Designing a nanobody against a tail assembly chaperone

The binder covers a surface on the tail assembly chaperone of Microbacterium sp. ZXX196 that combines helices with loops, including a lysine-rich stretch near the N-terminus. All structures and binding outcomes here are computed, not measured.

Target sequence: MAETAKKRPQDHKPKAPEKVEITIGDRTVPGKKVVVDGIEVRVPDEALDDFELLDDIRGFQDAQDASRLPSLVRRLVGAEWKTVMDGLRDKETGRVGVERASTFVMDLFEALAPNS

Starting nanobody, the first working design: QVQLQESGGGLVQAGGSLRLSCAASGRTDSLKLMGWFRQAPGKEREFVAAIRLRFGFTKYVDSVKGRFTISRDNSKNTVYLEMNSLKPEDTAVYYCGAAEEPSFSSDFQPAVDYWGQGTQVTVSS

The predicted pose of the binder on its target:
């Protein structure tokens, strides 16, 4: 039995995202809590059941259309938009860079996806 | 316990095309990213393109955007690099890399857990 050269004892089994209940107005819905790029994000499970999110993902992924990124982030993080934008903002330029936002979205999807 | 096998390299004239393949074998269900890197003589290995296997998100170095396309076939555990409009500056050994947990806080390189042995691409003028 051969093992790879890379040995990171605790990180070969990534943790499933923490299941949480999220209050949205007067509703409580199931969701997941993850930390991506140092930003704690709570994503309702229902946010992933979104046909318009799928359209944004296709445009971003297949057409390399970075202009879909703001809508992607809004659909995923909802009311936490300001917190996420503030966390991604470059303190020197005051801007949220497209590459950082792209990486954030990709990492967020991977952190949320173990149930498929 | 993952092995990567590149194929498709060779000699081609400037303006031509090649398609590289990288087949993964072993315990491939833990892989989340595969990609291509290249190293020209006397230079450091540089990132070329990567694809995240679950959702197919791609990233390219600027010098190959519009000319190279990375794609995947998850049923064969294989990724491809379609290289069009090749230039002599693209001459290099091309390495396949793969990762179980891609860590990208940087825009430049994923962390790579497994490497292939490389395939030579030579573009003559």

Numbering runs sequentially along each chain, not by an antibody scheme. Mutations are always in the binder.

1. What follows from Arg54 to Tyr with Phe55 to Ile? Both lie in CDR2, with unknown contacts because the starting design has no reliable pose. Prediction: The variant is expected to be a weaker binder. Its placement is also uncertain, so contacts offer no explanation.

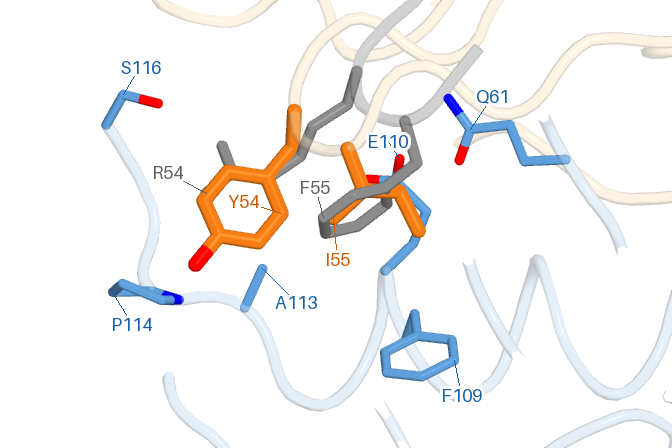
Arg54 to Tyr and Phe55 to Ile near target Gln61, Phe109 and Glu110, with old side chains gray, new ones orange and target residues blue. The close-ups each come from a single predicted structure, whose polar contacts are dashed; the description keeps to bonds found in a majority of the models.

2. How does Phe57 to Tyr in CDR2 fare alongside Asp107 to Val in CDR3? Neither original residue has known partners. Prediction: The pair is expected to hurt. Adding a hydroxyl and removing a charge leaves the pose unresolved and the cause unclear.

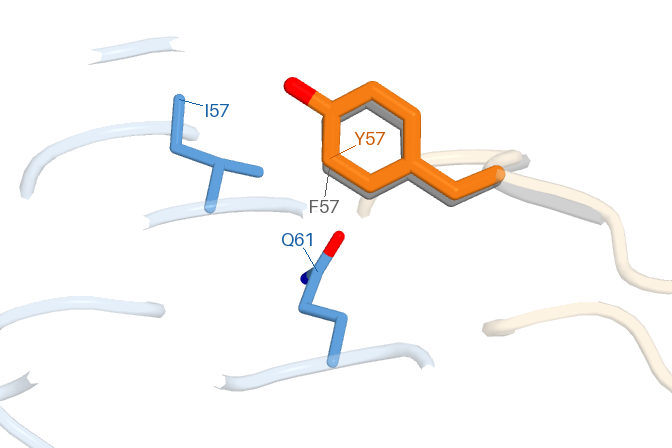
Phe57 to Tyr near target Ile57 and Gln61, with the old binder overlaid on the new pose.

3. What if Asp107 to Val comes with Asp113 to Asn instead? Both CDR3 aspartates lack assigned contacts. Prediction: Expected binding is about the same. Removing these negative charges yields no dependable pose, and the starting design stays.

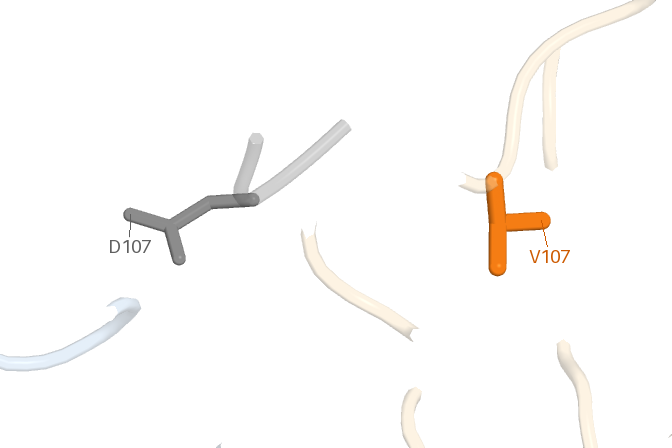
Asp107 to Val, with the old binder overlaid on the new pose and no target residue near enough to draw.

4. What about Arg54 to Leu with Phe55 to Trp, at those still unplaced CDR2 positions? Prediction: The variant is a comparable predicted binder and is not kept. Leu54 rests against target Ala113, while Trp55 packs on Phe109 and hydrogen-bonds through its backbone to Gln61. Plausible contacts evidently do not guarantee a gain.

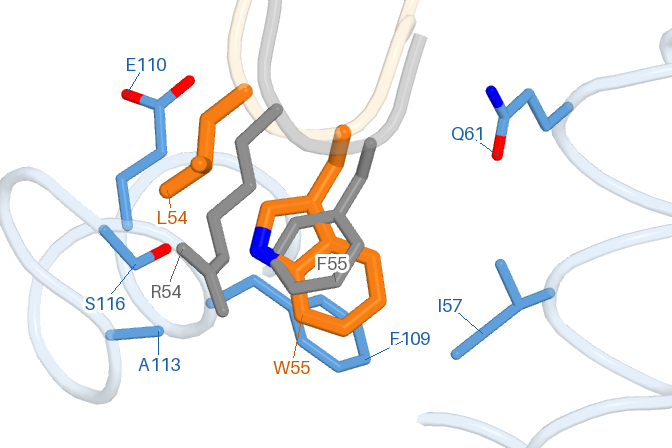
Arg54 to Leu and Phe55 to Trp near target Gln61, Phe109 and Ala113.

5. Does Phe104 to Leu matter? This CDR3 ring has no established partner. Prediction: Expected binding hardly changes, so Phe104 stays. The leucine only grazes target Thr103, probably too little contact to count.

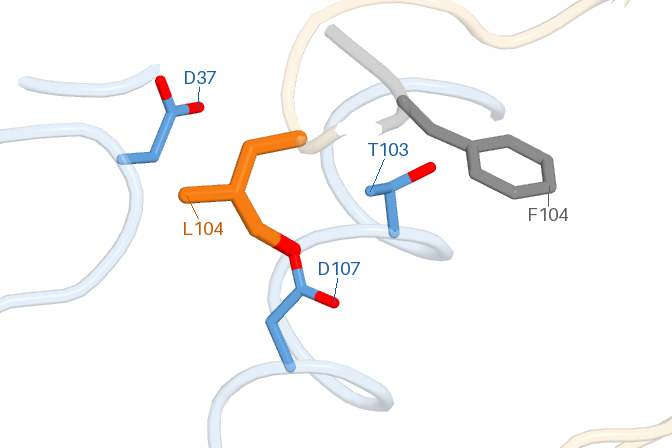
Phe104 to Leu near target Asp37, Thr103 and Asp107.

6. What does Phe55 to Leu do alone, given that the ring's contacts remain undefined? Prediction: The variant is expected to be a stronger binder and becomes the working design. Leu55 nestles against target Phe109, Glu110 and Ala113. Its size and shape may suit this partly nonpolar patch better than a rigid ring does.

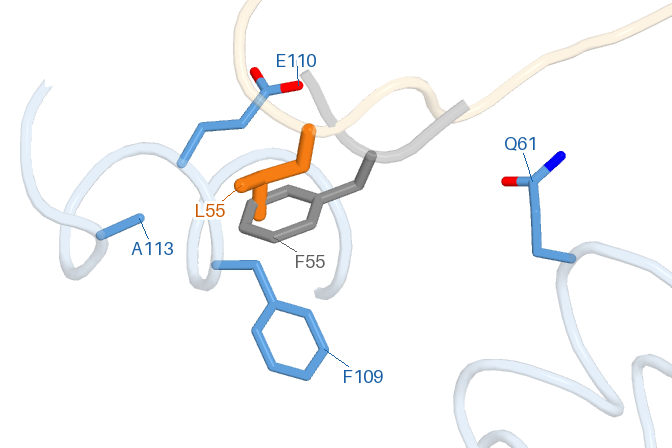
Phe55 to Leu near target Gln61, Phe109, Glu110 and Ala113.

7. What happens with Leu33 to Glu in CDR1 and Ser105 to Gly in CDR3? Neither old residue touches the target consistently. Prediction: This is a far better predicted binder, and both mutations carry forward. Glu33 makes no steady contact and Gly105 only brushes target Glu99, but the pose shifts. Binder Arg54 gains packing on target Ala113 and binder Thr58 hydrogen-bonds to Gln64, although binder Arg52 approaches the like-charged Arg8. The benefit may be indirect, through loop shape, and cannot be assigned to either mutation.

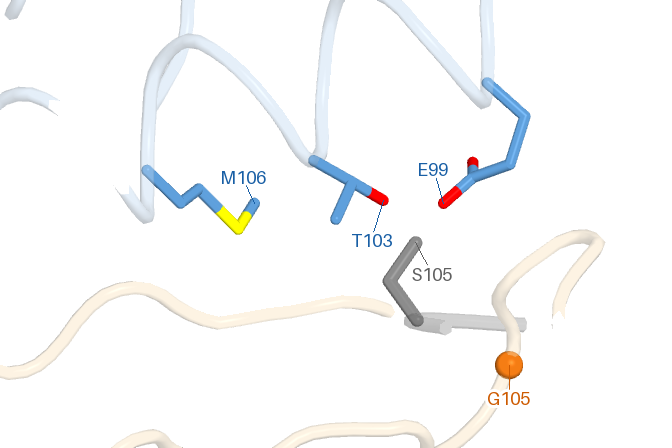
Ser105 to Gly near target Glu99, Thr103 and Met106.

8. How do Phe104 to Lys and Asp107 to Asn fare in CDR3? Phe104 has no lasting contact, while binder Asp107 lies against target Glu99. Prediction: Together they are expected to hurt. Asn107 loses that contact, and Lys104 merely skims target Thr103 and Asp107. The pose moves, costing binder Arg52 and Arg54 their packing on target Glu110 and Ala113, which may explain the decline.

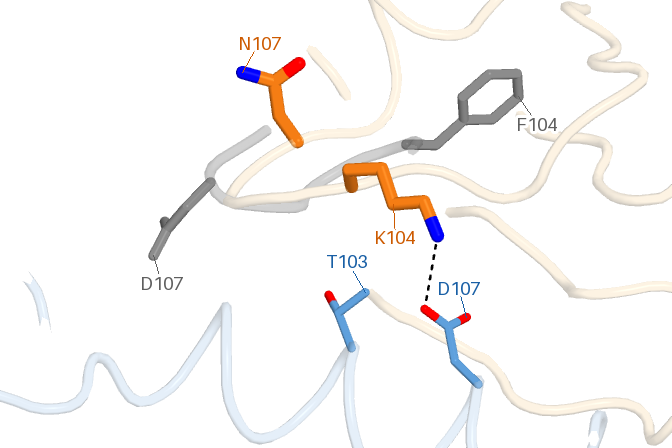
Phe104 to Lys and Asp107 to Asn near target Thr103 and Asp107, with the old binder overlaid on the new pose.

9. What comes of Lys32 to Arg in CDR1 with Thr58 to His in CDR2? Lys32 has no steady partner, and Thr58 hydrogen-bonds to target Gln61 and Gln64. Prediction: The pair is expected to help and joins the working design. Arg32 forms a salt bridge with target Glu110. His58 gives up Gln64 but packs on Gln61, hydrogen-bonding to its side chain and backbone. Binder Glu101 also gains a hydrogen bond to target His12. Arginine's reach and histidine's polar ring could each contribute.

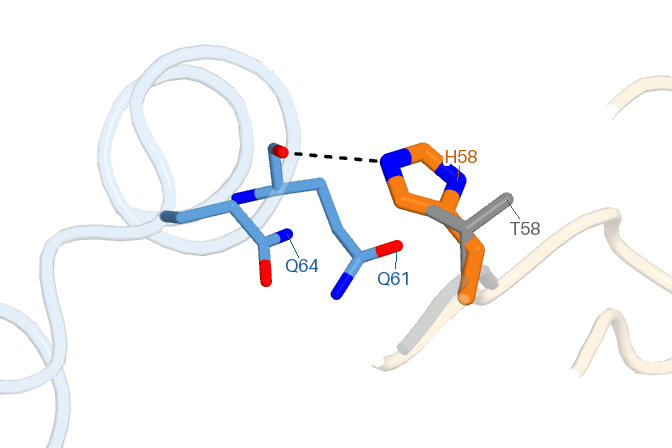
Thr58 to His near target Gln61 and Gln64.

10. What is the effect of Gly56 to Ser with Phe57 to Arg in CDR2? Gly56 lightly touches target Gln61, and Phe57 packs against Phe60, Gln61, Met106 and Phe109. Prediction: A much weaker binder is expected. No reliable pose remains. Arginine probably suits this largely hydrophobic patch poorly, though serine could also strain the loop.

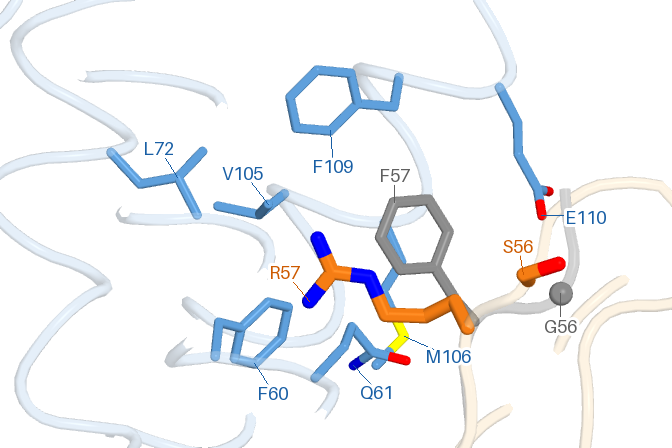
Gly56 to Ser and Phe57 to Arg, overlaid on the earlier pose near target Phe60, Met106 and Phe109.

11. What about Arg52 to Asn with Leu55 to Ile? In CDR2, Arg52 lies near target Arg8, packs on Met106 and forms salt bridges with Asp107 and Glu110. Leu55 contacts target Phe109, Glu110 and Ala113. Prediction: The variant is a far poorer predicted binder. Its pose is undetermined. Short, neutral asparagine cannot make salt bridges, and isoleucine branches nearer the backbone than leucine, so either may be responsible.

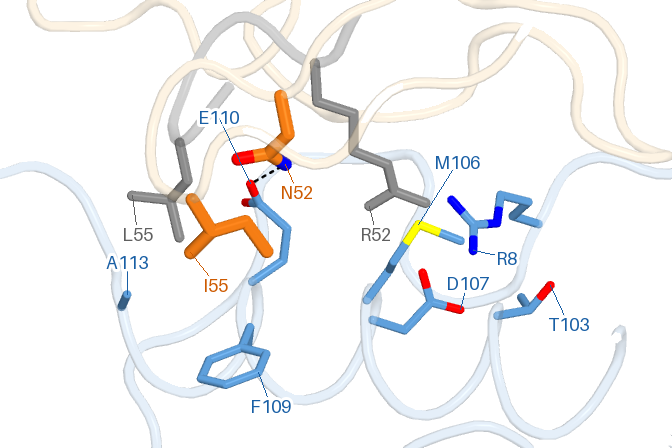
Arg52 to Asn and Leu55 to Ile near target Asp107, Phe109 and Glu110.

12. How does Pro102 to Val fare? This CDR3 proline hydrogen-bonds through its backbone to target Arg8. Prediction: The mutation is expected to hurt greatly. Valine retains that bond and packs on target Glu110, but the pose shifts. Binder Arg32 and Arg52 lose their salt bridges to Glu110, and new contacts, including a bridge from binder Arg54, apparently fail to compensate. Proline's rigidity may hold the arrangement together.

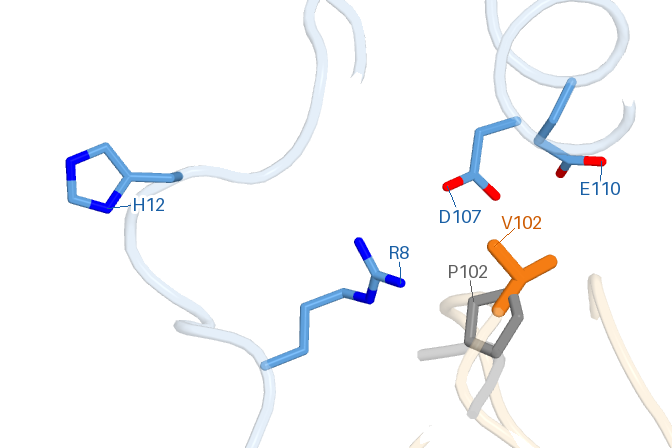
Pro102 to Val near target Arg8, His12, Asp107 and Glu110.

13. What follows from Arg52 to Phe with Gln109 to Asp? Arg52 pairs with target Asp107 and Glu110, and Gln109 in CDR3 shares a backbone-to-backbone hydrogen bond with target Lys6. Prediction: This variant is expected to be a much weaker binder. It cannot be placed reliably. Losing arginine's charge beside an acidic patch is a plausible cause, since aspartate could in principle keep a backbone bond, but neither mutation is tested alone.

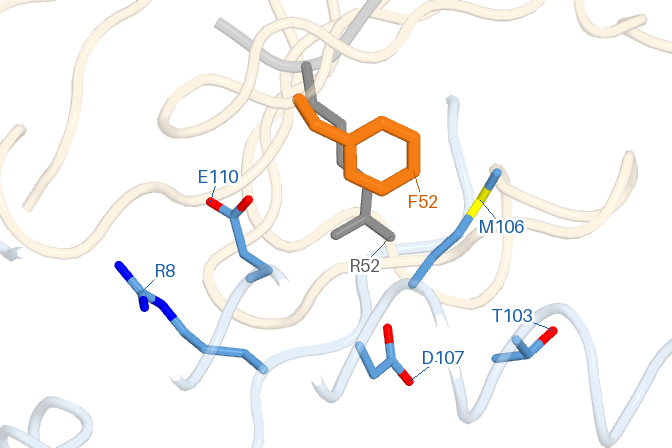
Arg52 to Phe near target Arg8, Met106, Asp107 and Glu110.

14. What if Arg32 to Lys accompanies Pro102 to Leu? Arg32 bridges to target Glu110, and Pro102 bonds to target Arg8. Prediction: The result is a much poorer predicted binder. Lys32 has no steady contact, and Leu102 trades the Arg8 bond for packing on Glu110. In the shifted pose, binder Phe104 meets target Lys13 and Pro14, but binder Arg52 loses its Glu110 bridge and Glu101 its His12 bond. As with valine, removing proline may be enough, though lysine could add to the loss.

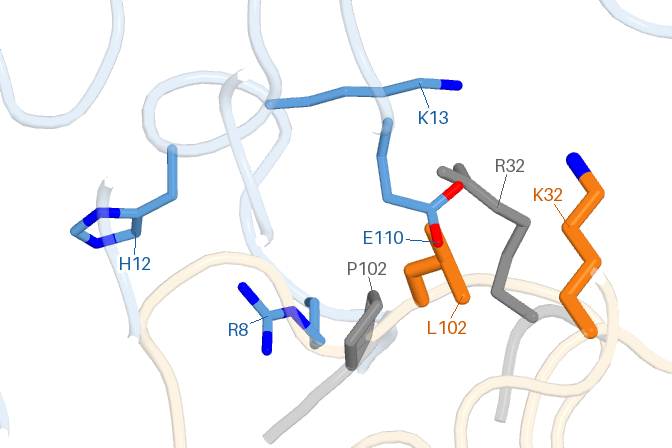
Arg32 to Lys and Pro102 to Leu near target Arg8, His12, Lys13 and Glu110.

15. What does Ser106 to Gly do? This CDR3 serine only grazes target Glu99 and Thr103. Prediction: The mutation is expected to hurt badly. Gly106 makes no steady contact, the pose moves, and binder Glu101 and Pro102 lose their hydrogen bonds to target His12 and Arg8. Serine may steady a loop shape that flexible glycine cannot maintain.

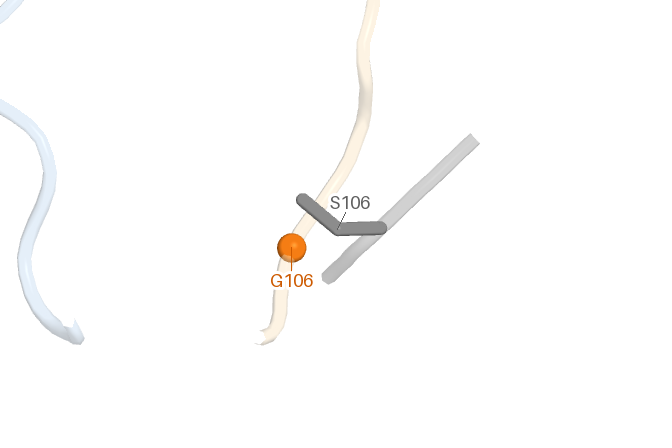
Ser106 to Gly, with the old binder overlaid on the new pose and no target residue within drawing range.

Variant 9 is the best overall, a far better predicted binder than the start, with a confidently modelled interface. It carries Lys32 to Arg, Leu33 to Glu, Phe55 to Leu, Thr58 to His and Ser105 to Gly.

Final sequence: QVQLQESGGGLVQAGGSLRLSCAASGRTDSLREMGWFRQAPGKEREFVAAIRLRLGFHKYVDSVKGRFTISRDNSKNTVYLEMNSLKPEDTAVYYCGAAEEPSFGSDFQPAVDYWGQGTQVTVSS

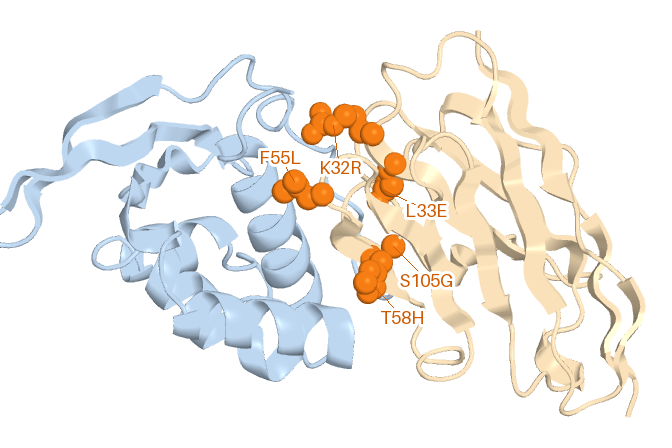
The whole final complex, with the target pale blue, the binder pale orange and side chains that differ from the start as orange spheres.

For this target, the predictions favor hydrophobic packing flanked by complementary charges. Binder Leu55 and Phe57 cover the patch around target Phe60, Met106, Phe109 and Ala113. Long, positive side chains at binder 32 and 52 meet target Glu110, with Arg52 also reaching Asp107, and binder Lys59 pairs with target Glu99. Binder Arg54 hydrogen-bonds to the target backbone, while polar His58 engages Gln61.

CDR3 holds the target's N-terminal stretch: binder Glu101 meets His12 and Lys13, Phe108 packs on Lys6, Arg8 and Pro9, and the backbones of Pro102 and Gln109 bond to Arg8 and Lys6. Single mutations support leucine at 55, proline at 102 and serine at 106. Paired mutations support keeping Glu33 with Gly105 and argue, less directly, against a charge at 57 or a neutral residue at 52. Above all, the predictions discourage loosening CDR3 at 102 or 106, where a small change can disturb contacts elsewhere on the interface.